Designing a nanobody against a bacterial HTH cro/C1-type protein

The surface this nanobody covers is mostly helical, with exposed hydrophobic side chains lying among acidic and basic ones. It belongs to a bacterial HTH cro/C1-type domain-containing protein, and the sequence shown may be one domain of that protein.

Target sequence: MRKTKETHTFDFRPLGLAIREARERAGLSRNDLGDKVFYGERHIADIENTGSHPSFQLFHDLVTMFNISVDEYFYPEKKIAKSTTRRQIETSLDLLSDSELKIIQGTIDGILNSRESKK

Starting nanobody: QVQLQESGGGLVQAGGSLRLSCAASGSGLDYYMFGWYRQAPGKEREQVAGIFLDGSTRYADSVKGRFTISRDNDTVYLQMNSLKPEDTAVYYCAAFLAFGVLRRRPNDYWGQGTQVTVSS

Here is the predicted structure of the unmutated complex.
């Protein structure tokens, strides 16, 4: 009996979920996203829900469009400089007005002050 | 807050060429990707070309090899070659925020459109 070597593929499901969450946060339907990247909504659904591997070009478009940290998913055990969450926050700050940034500053101050209250 | 203004449409013979321009103004333009859409009478609007933040481009199969999207600073172009009567449509420039940052995204922005008519 000949043993067959099990073929392992990259588990895309965590990245698929990250793409889905970013799409939903942006308020886009799968059809809307598919239109922007020139793919059908079923293919988007397959990527998001079953971890079907996108082509490299589609993968590049999705992660750059949503500012998703590839390192976070390729090197999950390695300390990464910027997570997807951090990257997305930084981009959002560039779009805020000065008055909106003061609200963010207050939230940050509140978080840091809460740490001091617990000592 | 992005404003888009198209220009360059007109009447052209089949086989001819046109270059559309889209002047973008507003804040945060470096965070937007751009696309050209078209809508023929009685049909749904379709994207014919897109340009991503990194400058890479994508095309609908119906225009590949004939149309070229490009961006120079805040102006987006669509070079249309080998035009066919079926390319007749109102062409729209659109801007889309690069995403993953907001629960509710800012509006997508659209120009008012420019008519392209390709005669036999």
């Amino acid at each position: 009996m000949r043993k067959t070597k099990e073929t392992h593929t990259f588990d895309f499901r965590p990245l698929g979920l990250a793409i889905r969450e970013a799409r939903e946060r942006a308020g886009l339907s799968r059809n809307d996203l598919g239109d922007k990247v020139f793919y059908g909504e079923r293919h988007i659904a397959d990527i998001e829900n079953t971890g079907s591997h996108p082509s490299f070009q589609l993968f590049h478009d999705l992660v750059t469009m949503f500012n998703i940290s590839v390192d976070e998913y390729f090197y999950p055990e390695k300390k990464i400089a910027k997570s997807t969450t951090r990257r997305q926050i930084e981009t959002s700050l560039d779009l805020l007005s000065d008055s909106e940034l003061k609200i963010i500053q207050g939230t940050i101050d509140g978080i840091l002050n809460s740490r001091e209250s617990k000592k | 807050q992005v404003q888009l203004q198209e220009s360059g449409g007109g009447l052209v013979q089949a086989g001819g060429s046109l270059r559309l321009s889209c002047a973008a103004s507003g804040s945060g333009l470096d965070y937007y990707m751009f696309g050209w859409y078209r809508q023929a009478p009685g049909k749904e609007r379709e994207q014919v070309a897109g340009i991503f933040l990194d400058g890479s481009t994508r095309y609908a199969d119906s225009v590949k090899g004939r149309f070229t999207i490009s961006r120079d600073n805040d102006t987006v172009y669509l070079q249309m070659n080998s035009l066919k009567p079926e390319d007749t449509a109102v062409y729209y420039c659109a801007a889309f925020l690069a995403f993953g940052v907001l629960r509710r995204r800012p509006n997508d922005y659209w120009g008012q459109g420019t008519q392209v008519t390709v005669s036999s």

Numbering runs sequentially along each chain, not by an antibody scheme. In the starting model, the binder's CDR1 loop meets target M65, T91, D94 and L95. CDR2 lies across target V37, F38, Q57, H60, D61 and M65, while CDR3 reaches target K36, Q88, S92 and L95.

Every structure and binding effect described here is computed, not measured. Each design alters binder residues in the current lead, the best design so far, which at first is the starting nanobody.

1. Q: Binder F99 grazes target M65 and N67, and R103, also in CDR3, grazes target E24 and R25. What does F99→D/R103→D do? A: The design comes out far behind in the prediction and is dropped. It has no reliable placement on the target, so its contacts cannot be read. Added negative charge near a partly hydrophobic surface may be costly, but neither change can be singled out.

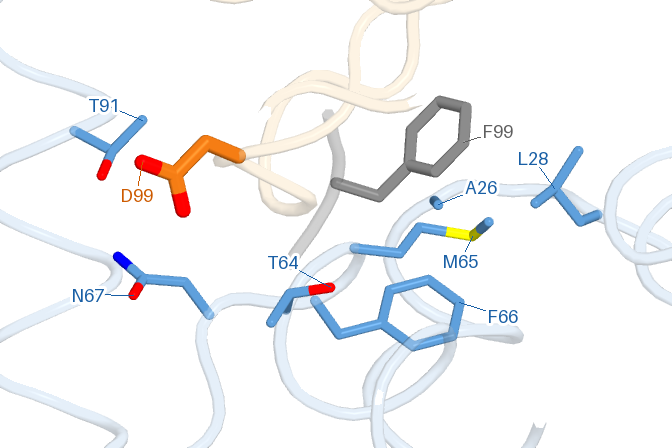
F99→D, with the variant laid onto the earlier pose, shows the old side chain in gray, the new in orange and target residues including M65, F66 and N67 in blue. The close-ups each come from a single predicted structure, whose polar contacts are dashed; a bond that most other predictions lack is treated as absent in the text.

2. Q: L97 in CDR3 rests against target L95. How does L97→Y fare? A: Predicted binding is reduced, and leucine stays. The model finds no convincing arrangement for the complex. A larger, hydroxyl-bearing ring plausibly suits this spot less well than a compact aliphatic side chain.

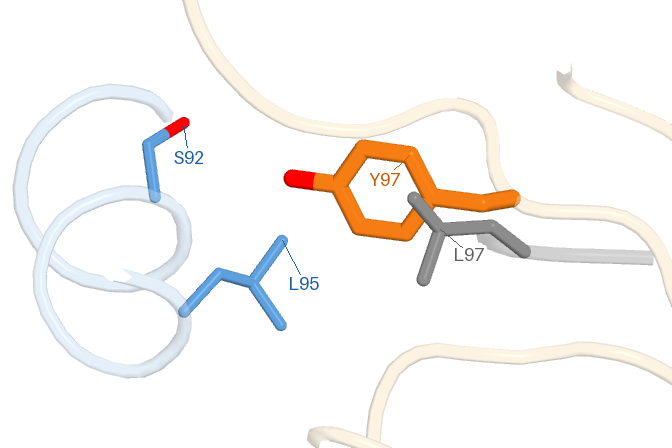
L97→Y is shown beside target S92 and L95.

3. Q: In CDR3, F96 lies against target K36, while G100 skims target A22, R25, F66 and Q88. What follows from F96→Q/G100→M? A: The pair is far inferior by the score and is discarded. No trustworthy pose emerges. Losing the aromatic ring, crowding the space around a glycine, or both could be responsible.

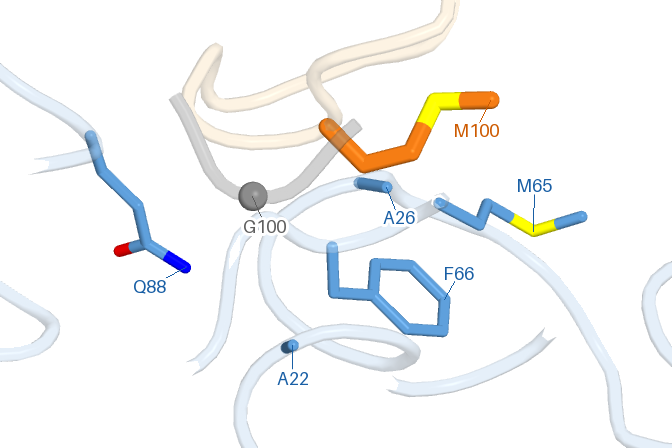
G100→M appears with target A22, A26, M65, F66 and Q88.

4. Q: S56 in CDR2 lightly touches target H60 and D61, as binder R103 does target E24 and R25. What is the effect of S56→L/R103→K? A: Predicted binding is essentially unchanged, so the current lead stands. L56 only brushes target H60, and K103 target R25. Such marginal contacts probably contribute little before or after.

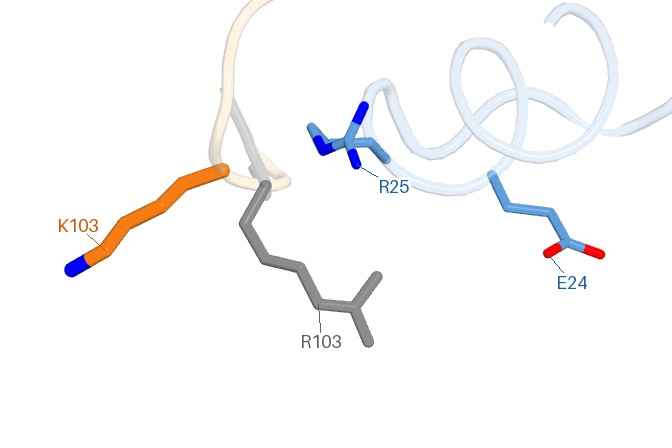
R103→K is drawn near target E24 and R25.

5. Q: D30 in CDR1 has no lasting target contact, and binder F99 grazes target M65 and N67. Where does D30→R/F99→L land? A: It comes out ahead in the prediction and becomes the current lead. R30 forms a salt bridge with target D94, and L99 settles against target T91. Replacing an acid near an acidic target residue could help, as could a smaller hydrophobic side chain at 99, but this design does not separate the two.

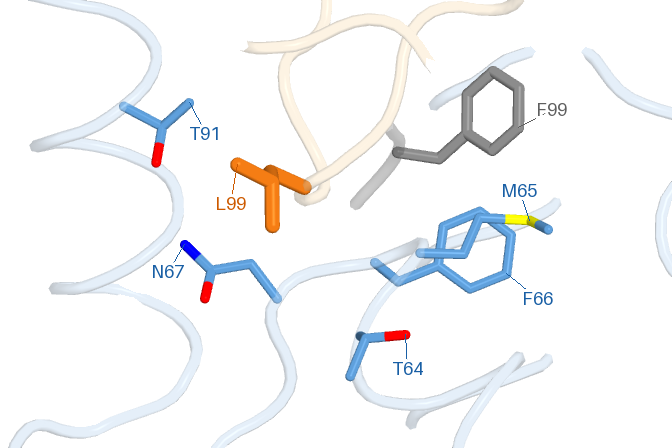
F99→L, with the old binder laid onto the new pose, is shown among target M65, F66, N67 and T91.

6. Q: D54 in CDR2 hydrogen-bonds to target H60, and A98 in CDR3 sits against target M65. What comes of D54→T/A98→P? A: Predicted binding is improved, and both changes are carried forward. T54 trades the hydrogen bond for packing against target H60 and T64. P98 touches both target M65 and F66, and binder L99 now reaches F66 too. Broader nonpolar contact is a likely reason, perhaps aided by proline stiffening the loop, though each change's share is unknown.

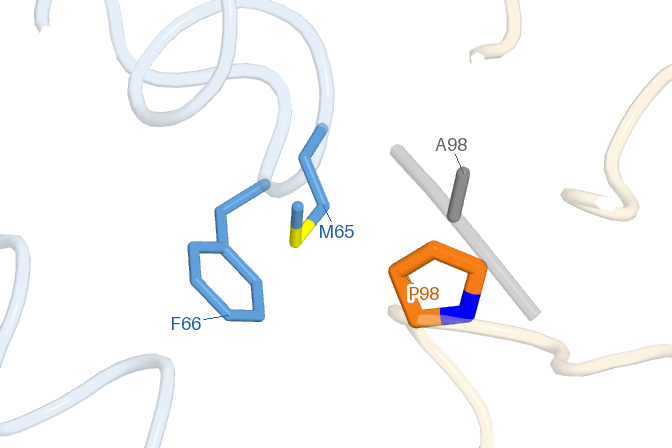
A98→P is shown with target M65 and F66.

7. Q: R104 in CDR3 makes no consistent contact with the target. What does R104→S do? A: The change is predicted to be neutral and is not kept. Serine finds no steady partner either, which suggests that this side chain lies outside the working interface.

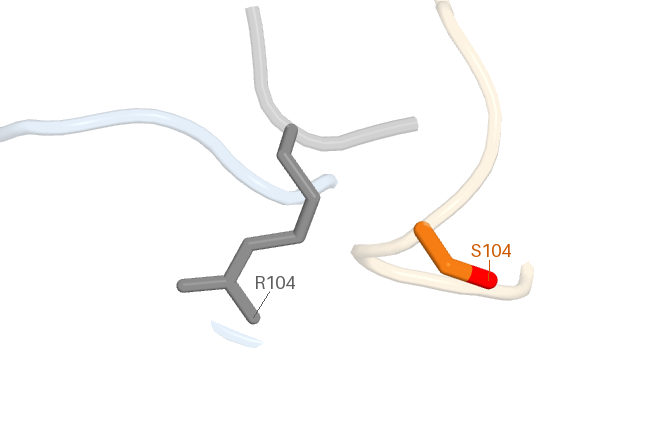
R104→S is shown with the old binder laid onto the new pose and no target residue close enough to draw.

8. Q: In the current lead, binder F96 packs against target L28 and K36. How does F96→E turn out? A: It is predicted to be strongly deleterious, so F96 stays. E96 does form a salt bridge with target K36, and binder R105 gains one with target D32, but the packing against target L28 goes and binder P98 loses target F66. The ring probably covers the leucine and the lysine's hydrocarbon stem, a service that charge pairing does not replace.

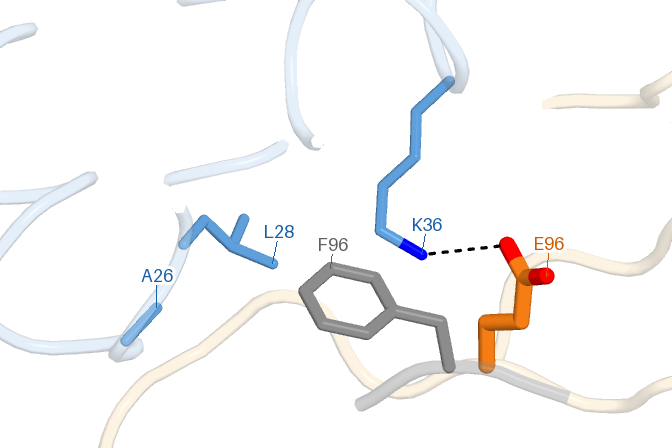
F96→E appears beside target A26, L28 and K36.

9. Q: Binder R30 forms a salt bridge with target D94. What happens with R30→N? A: The design is about level by the score, and the current lead keeps R30. N30 has no stable target contact, so the bridge seems dispensable. The gain in design 5 may therefore have come from L99, from removing the acid at 30, or from both.

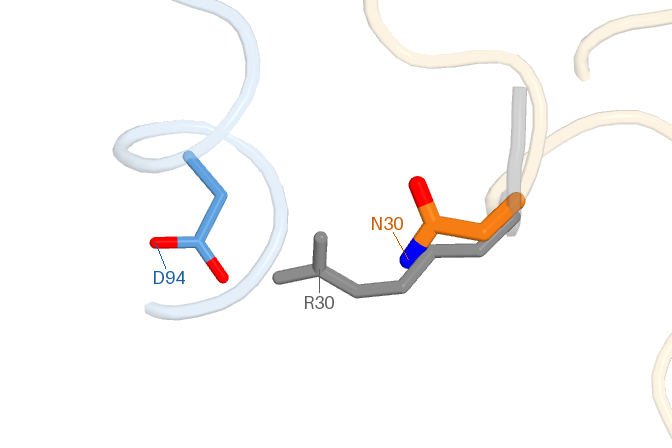
R30→N is drawn with target D94.

10. Q: Y31 in CDR1 lies across target T91, D94 and L95 and hydrogen-bonds to D94, while binder P98 covers target M65 and F66. What does Y31→N/P98→R bring? A: Predicted binding is greatly reduced, and the pair is rejected. The binder cannot be placed with confidence. Shrinking the tyrosine and putting a long, charged side chain on a hydrophobic patch are both plausible causes.

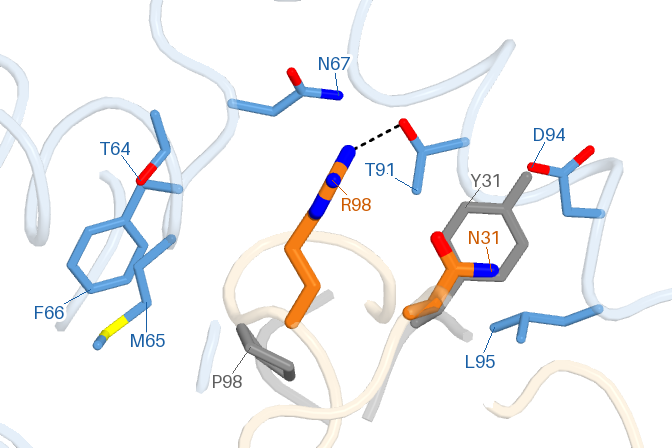
P98→R and Y31→N are shown with target residues including M65, F66, T91, D94 and L95.

11. Q: F52 in CDR2 contacts target V37, D61 and M65, and binder L99 contacts target F66, Q88 and T91. How does F52→I/L99→P compare? A: It falls far behind the current lead in the prediction, with no dependable pose to inspect. Both replacements are nonpolar, so shape may be the issue: isoleucine lacks the ring's flat face, and a proline directly after P98 could distort CDR3.

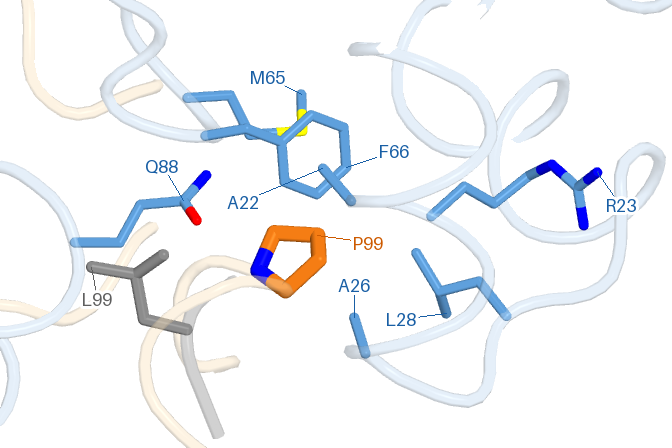
L99→P, with the variant laid onto the earlier pose, appears among target residues including A26, M65, F66 and Q88.

12. Q: R58 in CDR2 lies along target F38 and Q57 and forms a salt bridge with target D61, while binder F96 meets target L28 and K36. What results from R58→I/F96→D? A: The design is inferior by the score and is set aside. I58 packs against target V37 and F38 but cannot pair with D61. D96 touches target K36 and forms a salt bridge with it, yet misses target L28. As in design 8, an acid seems a poor substitute for the ring, though losing the arginine may also count.

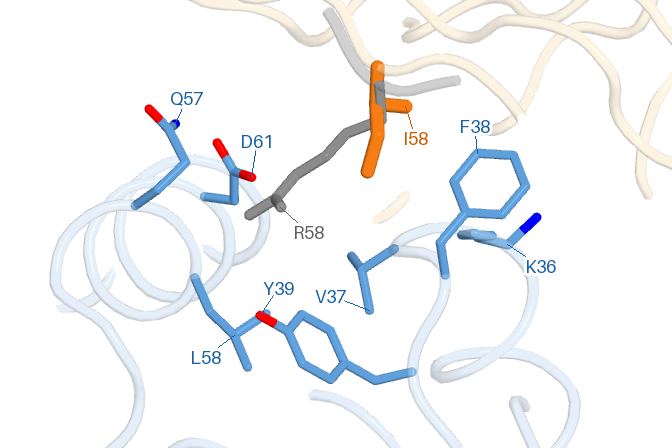
R58→I is shown with target residues including V37, F38, Q57 and D61.

13. Q: G28 in the binder's CDR1 only just reaches target L95. What does G28→N do? A: This change is predicted to be beneficial and joins the current lead. N28 hydrogen-bonds to the backbone of target D94 and packs against target L95. As the only change, it earns the credit, probably because a small polar side chain makes contacts that glycine cannot.

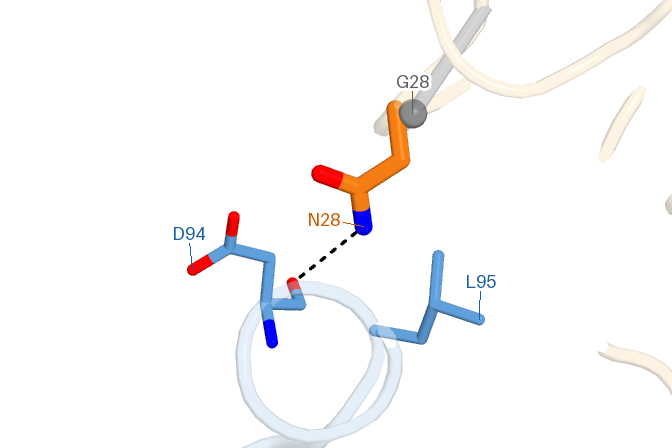
G28→N is drawn beside target D94 and L95.

14. Q: Binder N28 engages target L95 and the D94 backbone, and binder F52 sits against target V37, D61 and M65. How does N28→H/F52→W fare? A: It comes out behind in the prediction, and neither change is kept. Both new residues preserve the old contacts, and W52 adds a hydrogen bond to the backbone of target D61. Nearby, binder R58 gains target Q57 while T54 loses target H60. The contacts do not clearly explain the result, although the larger indole may displace its neighbours.

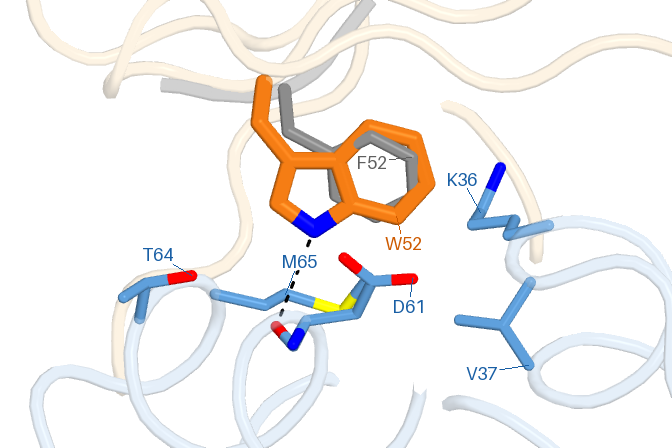
F52→W appears among target K36, V37, D61, T64 and M65.

15. Q: M33 in CDR1 rests on target M65, and R105 in CDR3 brushes target L28. What is the effect of M33→F/R105→S? A: Predicted binding is reduced, leaving the current lead in place. F33 still meets target M65, while S105 has no steady contact. Binder L102 loses its backbone hydrogen bond with target R25, and binder P106 lets go of target D32 and K36. New contacts from binder R58, N107 and D108 to target Q57, A26 and K36, respectively, apparently do not compensate. Either change could have shifted CDR3.

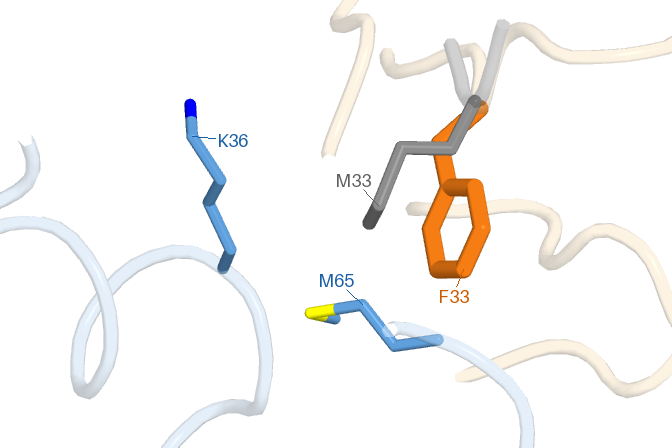
M33→F is shown with target K36 and M65.

16. Q: L53 in CDR2 skims target T64 and M65, and binder L97 leans on target L95. Where does L53→N/L97→Y land? A: The pair is inferior by the score and is not adopted. N53 faintly touches target T64, and Y97 keeps the contact with target L95, but binder Y31 loses its own. Binder V101 replaces L102 in bonding to the target R25 backbone, P106 leaves target D32, and N28 and R58 gain some packing. Consistent with design 2, tyrosine may be too bulky at 97, here possibly crowding out Y31.

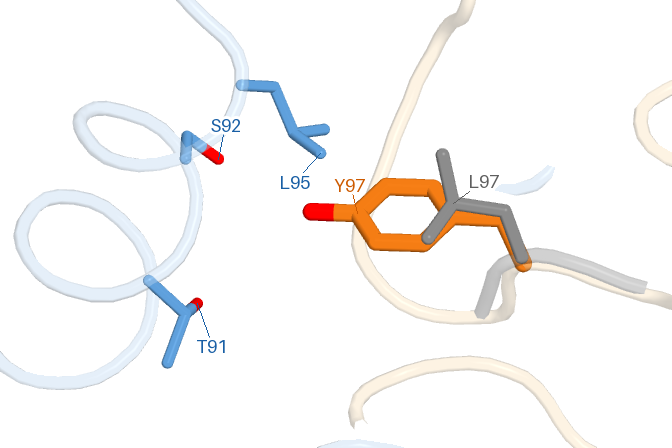
L97→Y is drawn near target T91, S92 and L95.

17. Q: Binder F52 covers target V37, D61 and M65, and Y59, also in CDR2, grazes target F38. What follows from F52→D/Y59→I? A: Together they are predicted to be deleterious, and the current lead stands. I59 still grazes target F38, but D52 gives up the ring's packing and puts a negative charge close to target D61. Binder L102 and P106 also lose their holds on the target. Lost packing and repulsion at 52 are the likeliest causes, though that change is not tested alone.

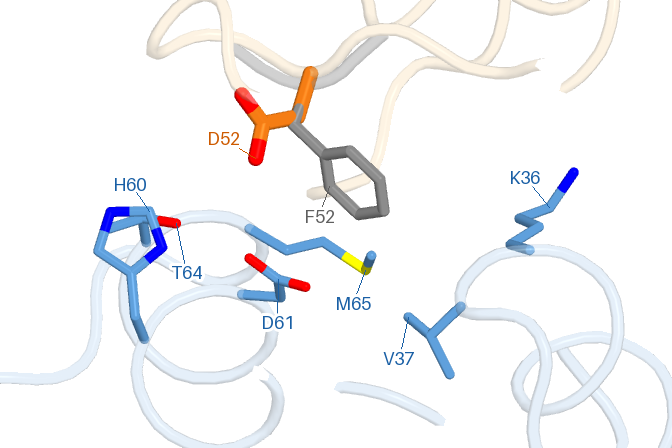
F52→D is shown among target residues including V37, D61 and M65.

18. Q: Binder Y31 packs against target T91, D94 and L95, with a hydrogen bond to D94, and binder G100 lightly touches target R25 and A26. What does Y31→D/G100→I do? A: Predicted binding is sharply reduced, and both changes are dropped. D31 loses the tyrosine's contacts and sits near the like charge of target D94, while I100 touches the target as faintly as glycine does. Binder L99 gains target Q88, but the L102 and P106 contacts disappear. Repulsion and lost packing at 31, strain in CDR3, or both could account for this.

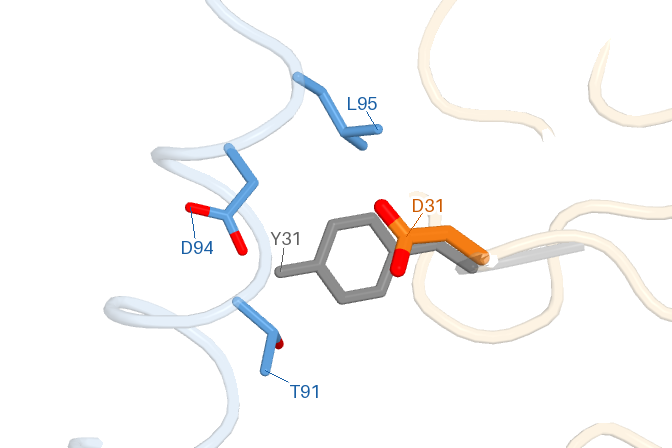
Y31→D appears with target T91, D94 and L95.

19. Q: Binder M33 lies against target M65. How does M33→Y turn out? A: The design comes out behind in the prediction, so methionine stays. Y33 keeps the packing and adds a hydrogen bond to the backbone of target M65, and binder R58, F96 and N107 pick up target Q57, M65 and A26, respectively. However, binder P106 loses target D32 and K36, and N107 loses its hydrogen bond to K36. Taken with design 15, this suggests that a ring at 33 pushes CDR3 out of its preferred position.

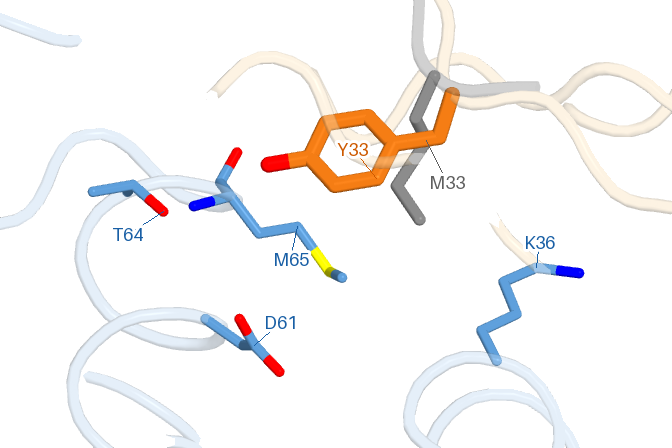
M33→Y is drawn beside target K36, D61, T64 and M65.

The best design overall is design 13, which carries G28→N/D30→R/D54→T/A98→P/F99→L. It is far superior to the starting nanobody by the score, and its modelled interface is moderately confident.

Final sequence: QVQLQESGGGLVQAGGSLRLSCAASGSNLRYYMFGWYRQAPGKEREQVAGIFLTGSTRYADSVKGRFTISRDNDTVYLQMNSLKPEDTAVYYCAAFLPLGVLRRRPNDYWGQGTQVTVSS

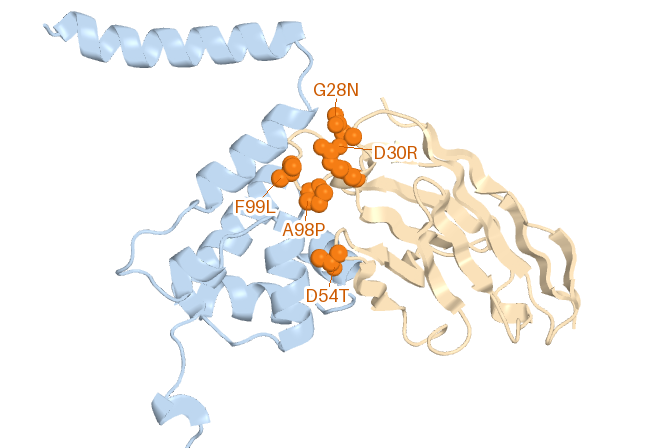
The whole final complex is shown with the target in pale blue, the binder in pale orange and the side chains that differ from the start as orange spheres.

The predictions favor a binder that covers this target's hydrophobic side chains with closely fitting partners. Around target T91, D94 and L95, that means tyrosine at binder position 31, leucines at 97 and 99, and asparagine at 28 to reach the backbone. Around target V37, H60, D61, T64, M65 and F66, it means phenylalanine at 52, flexible methionine at 33, and compact threonine and proline at 54 and 98, with binder R58 pairing with the acid. Target L28 and K36 are best served by the ring of binder F96. Support is most direct for N28, M33, F96 and L97, whose positions are each tested alone, while the other preferences are inferred from paired changes. Binder positions 30, 56, 103 and 104 each tolerate a substitution with little predicted effect.

The predictions disfavor acids facing target D61 or D94, charged residues on the target's M65 and F66 patch, rings at binder position 33, and extra bulk at 52 or 97. They also tend to disfavor designs that pull binder L102, P106 and N107 away from target R25, D32 and K36. On this surface, a new salt bridge or hydrogen bond is not expected to repay the loss of well-fitted packing.